Mutations in an antibody Fv against a streptococcal D-alanyl-D-alanine carboxypeptidase

The target is a D-alanyl-D-alanine carboxypeptidase from Streptococcus, possibly a single domain of it.

Target sequence: MAGAAFVAHSNESGMSIITVIINAEHTDTDDYARFTATNDLLNYVVYHWESKTVAKKGQDIDKSQANVLDGKSKQVSAVAKSDFNIIQKIDDDNTKHIKVSTNQIQAPVKSGDKVGTATFEDNTLVGEGYLPDQGMPSMELVAGKEVKKSFFLKVWWNHFVTFVNEKL

Starting Fv: VH: QVQLVQSGAEVKKPGASVKVSCKASGYTFTSDLMHWVRQAPGQGLEWMGRINPKLGYAKYAPRLQDRVTMTRDTSTSTVYMELSSLRSEDTAVYYCARFNLDKGGLDYWGQGTTVTVSS VL: DVVMTQSPLSLPVTLGQPASISCKSSQSSPIFQDFTILNWFQQRPGQSPRRLIYEVSKRDSGVPDRFSGSGSGTDFTLKISRVEAEDVGVYYCMQMVNHRLTFGQGTRLEIK

The two are predicted to dock like this:
């Protein structure tokens, strides 16, 4: 075996791409095969794949809300902490594969408090899958606005209902 | 040989709609994308959007997204571009062009369709 | 919002002399000089555009070798080593960023 090896990292069209070239042709007169192969792989990715923004910072995903205990409002919008991007084949529709999990949180709630997570659950796996220790792409969800604490009688009733639901 | 053959010239009044067709032949219709580009008289090229013939999904230029619709018919290997609420500034030659997914870019162009919007 | 700026916008050239057209992108390519989805097109009078160059420097099939492309980052150049009468027309660069296409304004090449 007389191939050259090359590992490159590049950031193209909103995608962070790592390429690994093994056994690229290497001769005394042509030592560029690993760079040409790298360019070909990067072109393939950019032509066939895209970074899709599921939600911009501050945008809710599918109108998701988090339950607020003892708040003046019973719920608060769950919005993306930062831009949530996924990598997909061009034009795939993966919106139905974004799963939102929110926590019940105790008032008072401040804008920006963590309220949950959105995860890309790829049932029709895109590409070669995910690295074993990385898991699926996810984004922290935060409270979109403040929720202040409510009056004593409403707070008591909420605790009572929660207690009953937990014992059933 | 790859060919893109477009429908004939159209004359329209302001407020009307126009639908231009582009029939592809000489390659697998669903293997590449189809873009639409227009050129006003004496002006440069303006990208309008594109359609994925395999999936039927389209992406539009933001300036036009409220007025443009792109569709396709895989049984006839034909894409369509419809522009509504026509204005005089929409007078242009409209081109379909294939985006080659192997050699990145617009490698084959249709002959163009002249759309004239006049009162 | 990518902007492609061409210069010059008008290019009178003597037959047999070289010509050079510049295209500058408002958005840079990050790592490899030859890794840019940049096309050059020629539009002869009364005709559809024809692709000359793809991926910055690669000639399409049937394009004469007097046409060459080069550049990296935000700066790209189309060169014609010896202008012939058939080269009269408008030349456009085009870049794809985030799956959207942006064209330069065009450069009109004329024989003086």
């Amino acid at each position: 075996m007389a191939g050259a090896a090359f590992v490159a990292h590049s950031n193209e069209s909103g995608m962070s791409i790592i390429t690994v070239i093994i056994n690229a042709e290497h001769t005394d007169t042509d030592d560029y095969a690993r760079f040409t192969a790298t360019n070909d792989l990067l072109n393939y990715v950019v032509y066939h794949w895209e970074s899709k923004t599921v939600a911009k910072k501050g945008q809710d995903i599918d109108k998701s809300q988090a339950n607020v205990l003892d708040g003046k409002s019973k719920q608060v919008s769950a919005v993306a902490k930062s831009d949530f991007n996924i990598i997909q084949k061009i034009d795939d529709d993966n919106t139905k594969h974004i799963k939102v999990s929110t926590n019940q949180i105790q008032a008072p709630v401040k804008s920006g408090d963590k309220v949950g997570t959105a995860t890309f659950e790829d049932n029709t796996l895109v590409g070669e899958g995910y690295l074993p220790d990385q898991g699926m792409p996810s984004m922290e969800l935060v409270a979109g606005k403040e929720v202040k604490k409510s009056f004593f009688l409403k707070v008591w009733w909420n605790h009572f209902v929660t207690f009953v639901n937990e014992k059933l | 040989q790859v060919q893109l053959v477009q429908s004939g010239a159209e004359v329209k009044k302001p407020g009307a709609s126009v639908k231009v067709s582009c029939k592809a032949s000489g390659y697998t219709f669903t293997s590449d994308l189809m873009h639409w580009v227009r050129q006003a008289p004496g002006q440069g090229l303006e990208w309008m959007g594109r359609i994925n013939p395999k999936l039927g999904y389209a992406k539009y230029a933001p300036r036009l997204q409220d007025r443009v619709t792109m569709t396709r018919d895989t049984s006839t290997s034909t894409v369509y571009m419809e522009l509504s609420s026509l204005r005089s500034e929409d007078t242009a030659v409209y081109y379909c062009a294939r985006f080659n997914l192997d050699k990145g870019g617009l490698d084959y162009w249709g002959q163009g369709t002249t759309v004239t919007v006049s009162s | 919002d990518v902007v492609m700026t061409q210069s010059p916008l008008s290019l009178p050239v003597t037959l047999g002399q070289p010509a050079s057209i510049s295209c500058k992108s408002s958005q840079s390519s990050p790592i490899f000089q030859d890794f840019t989805i940049l096309n050059w097109f020629q539009q002869r009078p009364g005709q559809s555009p024809r692709r000359l160059i793809y991926e910055v420097s690669k000639r399409d099939s049937g394009v004469p070798d007097r046409f060459s492309g080069s550049g990296s980052g935000t700066d790209f150049t189309l060169k014609i080593s010896r202008v012939e009468a058939e080269d009269v027309g408008v030349y456009y660069c085009m870049q794809m960023v985030n799956h959207r296409l942006t064209f330069g304004q065009g450069t009109r090449l004329e024989i003086k």

Numbering is sequential along each chain. The prefixes H: and L: mark the binder's heavy and light chains, and unprefixed residues belong to the target. Every structure and binding outcome here is a computer prediction, with nothing measured.

The site combines a helical stretch from N39 to H48, strand segments H9 to E12 and W49 to K52, and loop residues S13, I90 and D91. In the starting Fv, CDR-H2 gathers around D91, CDR-H3 meets Y47 and H48, and the light chain lies along the helix and neighbouring strands. Each mutant is built on and compared with the template, the best design so far.

H:L101W with L:I31K and L:F35A ranks far worse than the starting Fv. In the template, H:L101 of CDR-H3 rests against Y47 and H48 and makes a backbone hydrogen bond to H48. In CDR-L1, L:I31 only grazes H9 to N11, and L:F35 the helix. The mutant has no reliable pose. Tryptophan may be too bulky, but its effect is not isolated.

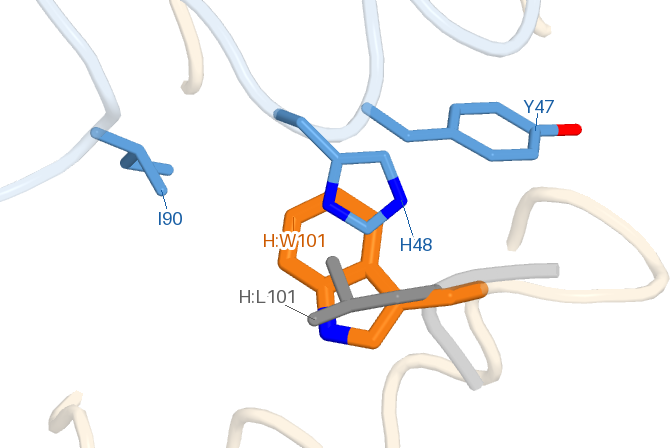
H:L101W beside Y47, H48 and I90, with the old side chain gray, the new one orange and target residues blue. Dashes in these pictures mark polar contacts in a single prediction; the text goes by what most predictions agree on, which may be fewer bonds.

The combination L:I31F, L:F32I and L:V97L underperforms in silico. It replaces the CDR-L1 ring that lies against F6, A8 and T38, enlarges its neighbour, and alters a CDR-L3 residue without steady target contact. The mutant cannot be placed with confidence, so the cause stays open.

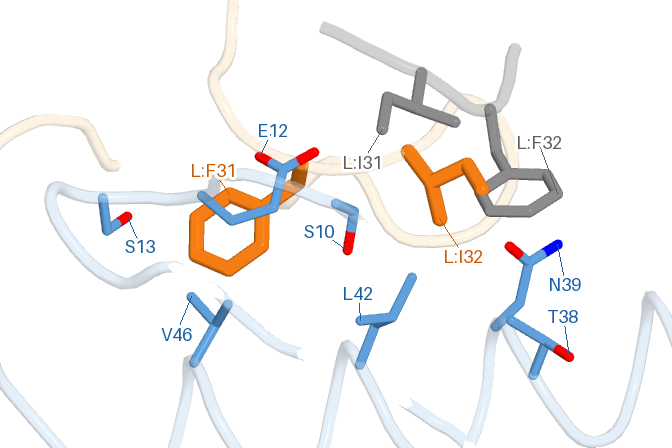
L:F32I and L:I31F, overlaid on the template's pose, near S10, E12, T38 and L42.

H:L55T, L:F32I and L:F35R together are superior by the score and become the template. Where phenylalanine only brushed the helix, L:R35 forms a salt bridge with E12, hydrogen-bonds to N43 and leans on L42. L:I32 now lies against N11, while H:T55 in CDR-H2 gives up most of leucine's contact with D91. Elsewhere, H:F99 meets Y47 and L:H99 hydrogen-bonds to the V46 backbone. Arginine, with its long stem and charged tip, plausibly suits this mixed surface, though the gain belongs to the set.

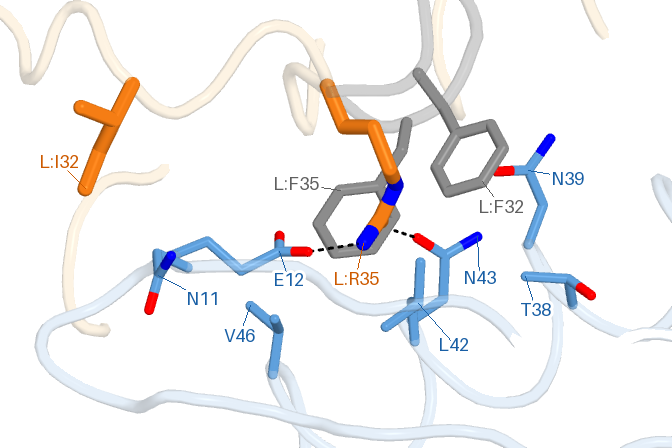
L:F35R and L:F32I with N11, E12, L42 and N43.

H:D102N, in CDR-H3, ranks about level with the template and is not kept. Aspartate skims Y47, and asparagine skims Y47 and H48. H:L101 gains contact with I90 and L:M96 with V46, while H:F99 leaves Y47. The charge here seems to matter little.

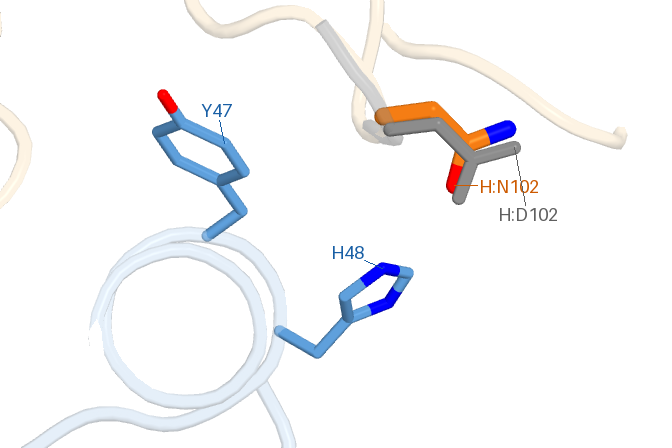
H:D102N next to Y47 and H48.

With H:L101T, H:G104I and L:H99W, the Fv is far inferior by the score. In the template, L:H99 of CDR-L3 sits against Y47 and I90 while bonding to the V46 backbone, and H:G104 just reaches Y47. Larger residues could crowd this area as threonine shrinks the H:L101 contact, but there is no dependable pose to check.

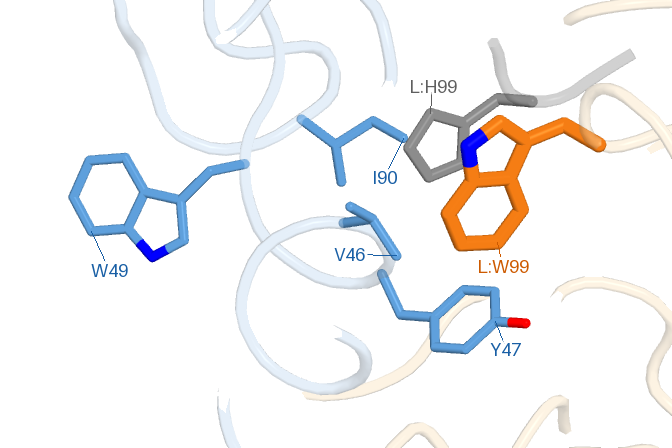
L:H99W among V46, Y47, W49 and I90.

H:Y57I leaves the ranking essentially unchanged, and the template stays. Either side chain lies against D91 from CDR-H2, and H:L101 picks up I90 in the mutant. This contact apparently needs neither the ring nor its hydroxyl.

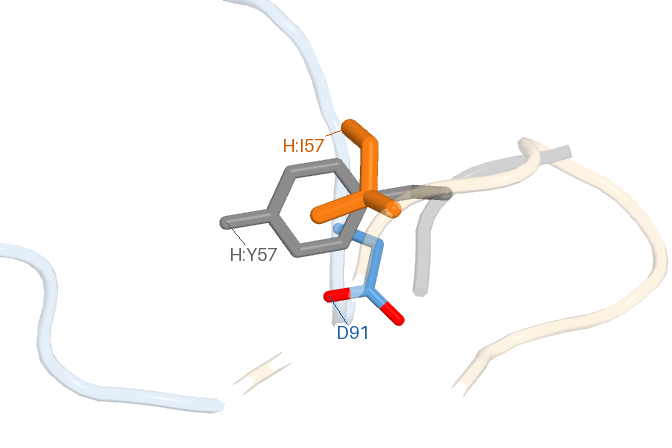
H:Y57I beside D91.

The mutant carrying H:R50Y, H:L101T and L:R35Q ranks far worse. It removes the positive charges that pair with D91 and E12, along with the leucine on Y47 and H48. Its placement is uncertain, and any of these losses could contribute.

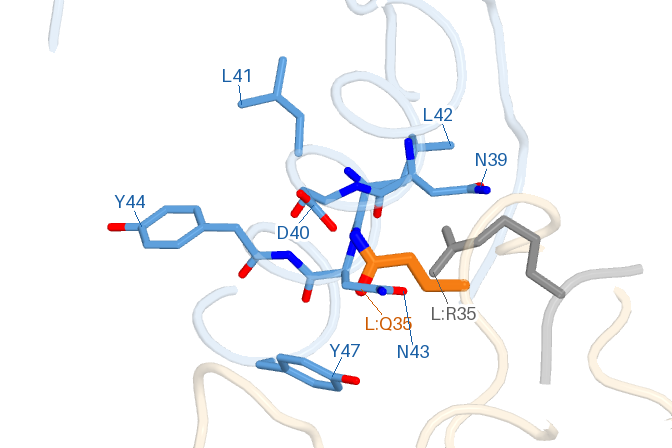
L:R35Q, overlaid on the template's pose, near N39, L42, N43 and Y47.

H:N52M underperforms by a wide margin in silico. The CDR-H2 asparagine fits against D91 and hydrogen-bonds to it. Methionine is longer and its side chain cannot donate that bond, a likely explanation, although no trustworthy pose shows the new contacts.

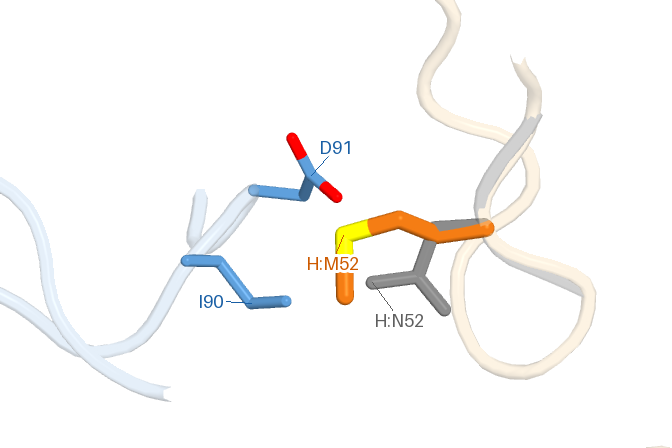
H:N52M, overlaid on the template's pose, with I90 and D91.

H:K59N, H:L101H and H:K103F give a mutant that is far inferior by the score. Asparagine cannot reproduce the H:K59 salt bridge to E50, and histidine puts a polar ring in place of the leucine on Y47 and H48. H:K103 has only a glancing contact with Y47 to lose. The complex is too uncertain to apportion the effects.

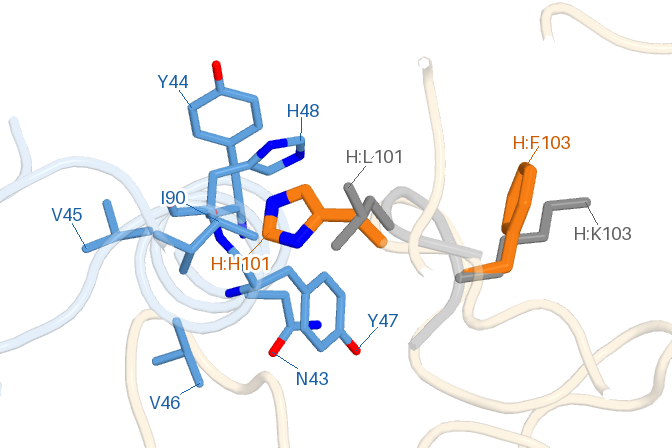
H:L101H and H:K103F, overlaid on the template's pose, near N43, Y47, H48 and I90.

H:L101T alone ranks far worse, with no settled pose. Threonine is shorter, polar and branched close to the backbone, so it probably cannot cover Y47 and H48 as leucine does. This mutation could suffice to explain the earlier combinations containing it, which therefore say little about their other mutations.

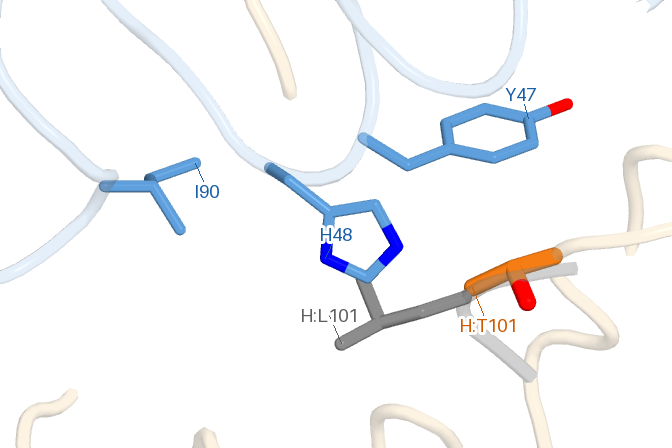
H:L101T with Y47, H48 and I90.

Combining H:N52K, H:K59H and H:L101V yields an Fv that underperforms heavily in silico. It replaces the asparagine bonded to D91, the lysine paired with E50 and the leucine on the helix, and its binding mode is unresolved. Valine is hydrophobic but may lack reach, an idea the accompanying mutations leave untested.

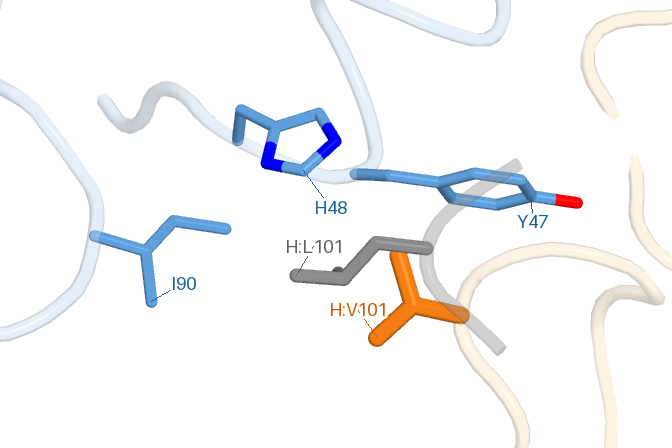
H:L101V with Y47, H48 and I90.

H:G105P ranks far better and is carried forward as the template. Glycine at this CDR-H3 position has no steady target contact, and proline only grazes Y47, so direct contact does not explain the gain. The new bonds appear in CDR-L1: L:Q33 hydrogen-bonds to the S13 backbone, and L:D34 to the N11 backbone, including a main-chain pairing. Proline restricts backbone motion and may hold CDR-H3 in a shape that seats the light chain better.

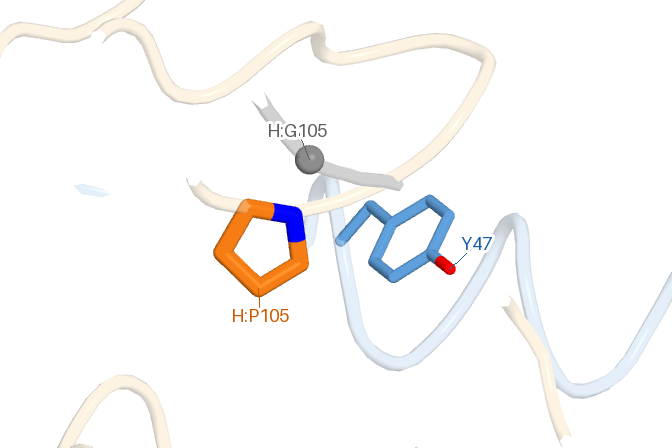
H:G105P near Y47.

By the score, H:R50S is far inferior to this template. Arginine forms a salt bridge with D91, whereas the short, neutral serine makes no lasting contact. H:L33 also leaves I90, and L:Q33 lets go of E12 and S13. The charge pair appears to help position the whole Fv.

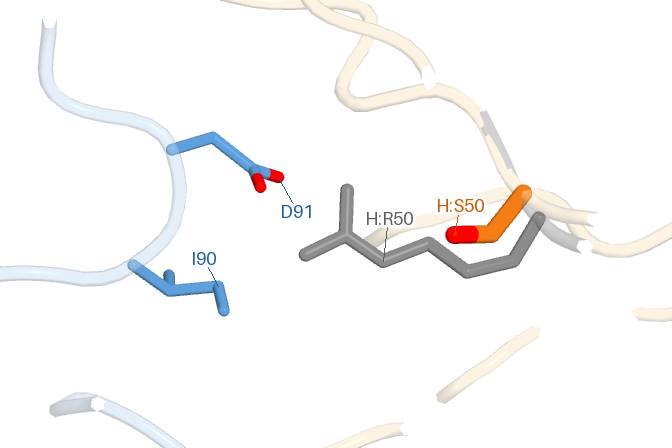
H:R50S with I90 and D91.

H:F99Q with H:K103Y and L:D34G ranks worse. Glutamine only brushes Y47 where phenylalanine packed against it, and H:Y103 is as marginal there as lysine. L:G34 loses the aspartate's hydrogen bonds and packing with N11. H:L101 slips off Y47 and L:Q33 off E12 and S13, though L:H99 gains E50. Losses at both the helix and the strand probably contribute.

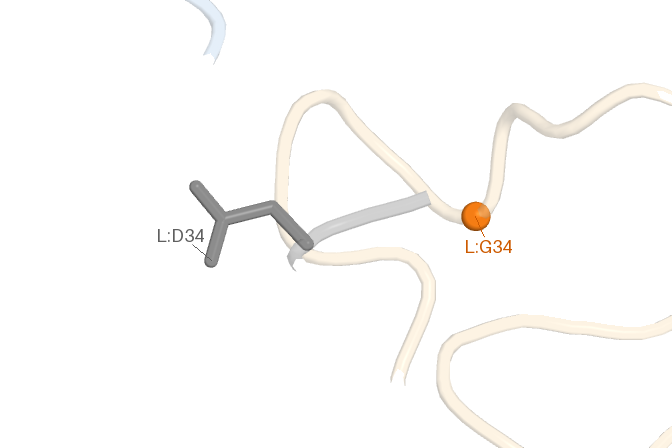
L:D34G, with the template overlaid on the mutant's pose and no target residue close enough to draw.

L:D34L underperforms in silico. Leucine keeps none of the aspartate's contacts with N11, and the hydrogen bonds from L:Q33 to the S13 backbone and from L:R35 to the L42 backbone also go. Since glycine and leucine both disengage, a small polar side chain seems to help hold this loop against the strand.

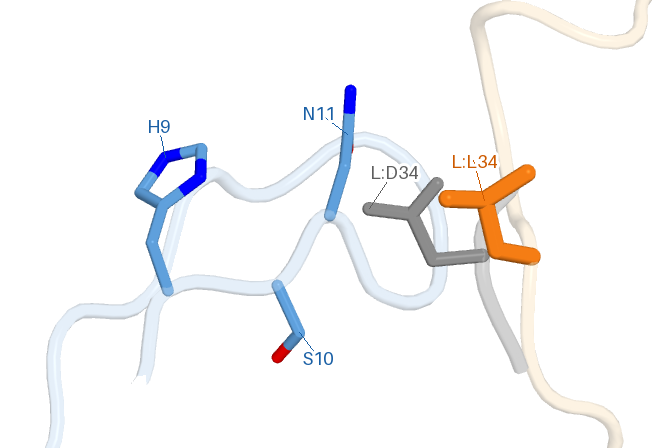
L:D34L near H9, S10 and N11.

The best design overall carries H:L55T, H:G105P, L:F32I and L:F35R. It ranks far better than the starting Fv, and its interface is predicted with moderate confidence.

Final Fv: VH: QVQLVQSGAEVKKPGASVKVSCKASGYTFTSDLMHWVRQAPGQGLEWMGRINPKTGYAKYAPRLQDRVTMTRDTSTSTVYMELSSLRSEDTAVYYCARFNLDKGPLDYWGQGTTVTVSS VL: DVVMTQSPLSLPVTLGQPASISCKSSQSSPIIQDRTILNWFQQRPGQSPRRLIYEVSKRDSGVPDRFSGSGSGTDFTLKISRVEAEDVGVYYCMQMVNHRLTFGQGTRLEIK

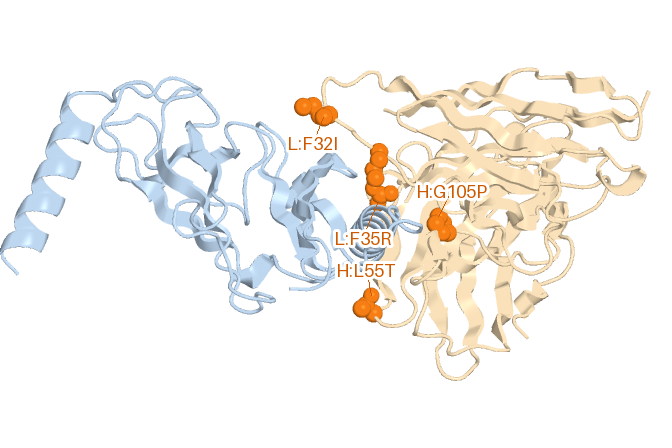
The final complex, with the target pale blue, the binder pale orange and side chains that differ from the start as orange spheres.

The predictions favor a hydrophobic centre flanked by polar anchors. At the centre, leucine at H:101 covers Y47, H48 and I90, while H:F99, L:I37, L:M96 and L:H99 also surround Y47. Proline is preferred to glycine at H:105, perhaps for loop shape. On one flank, D91 calls for a long positive side chain at H:50 and a compact hydrogen-bond donor at H:52, while H:57 accepts tyrosine or isoleucine. On the other, N11 favors aspartate at L:34. Arginine at L:35 and lysine at H:59 complement E12 and E50, although neither is tested alone.

The changes to avoid, by these predictions, are removing the charge or hydrogen bond facing D91, putting leucine or probably glycine at L:34, and replacing H:L101. Every mutant altered at that position ranks far worse, though only threonine is tested in isolation.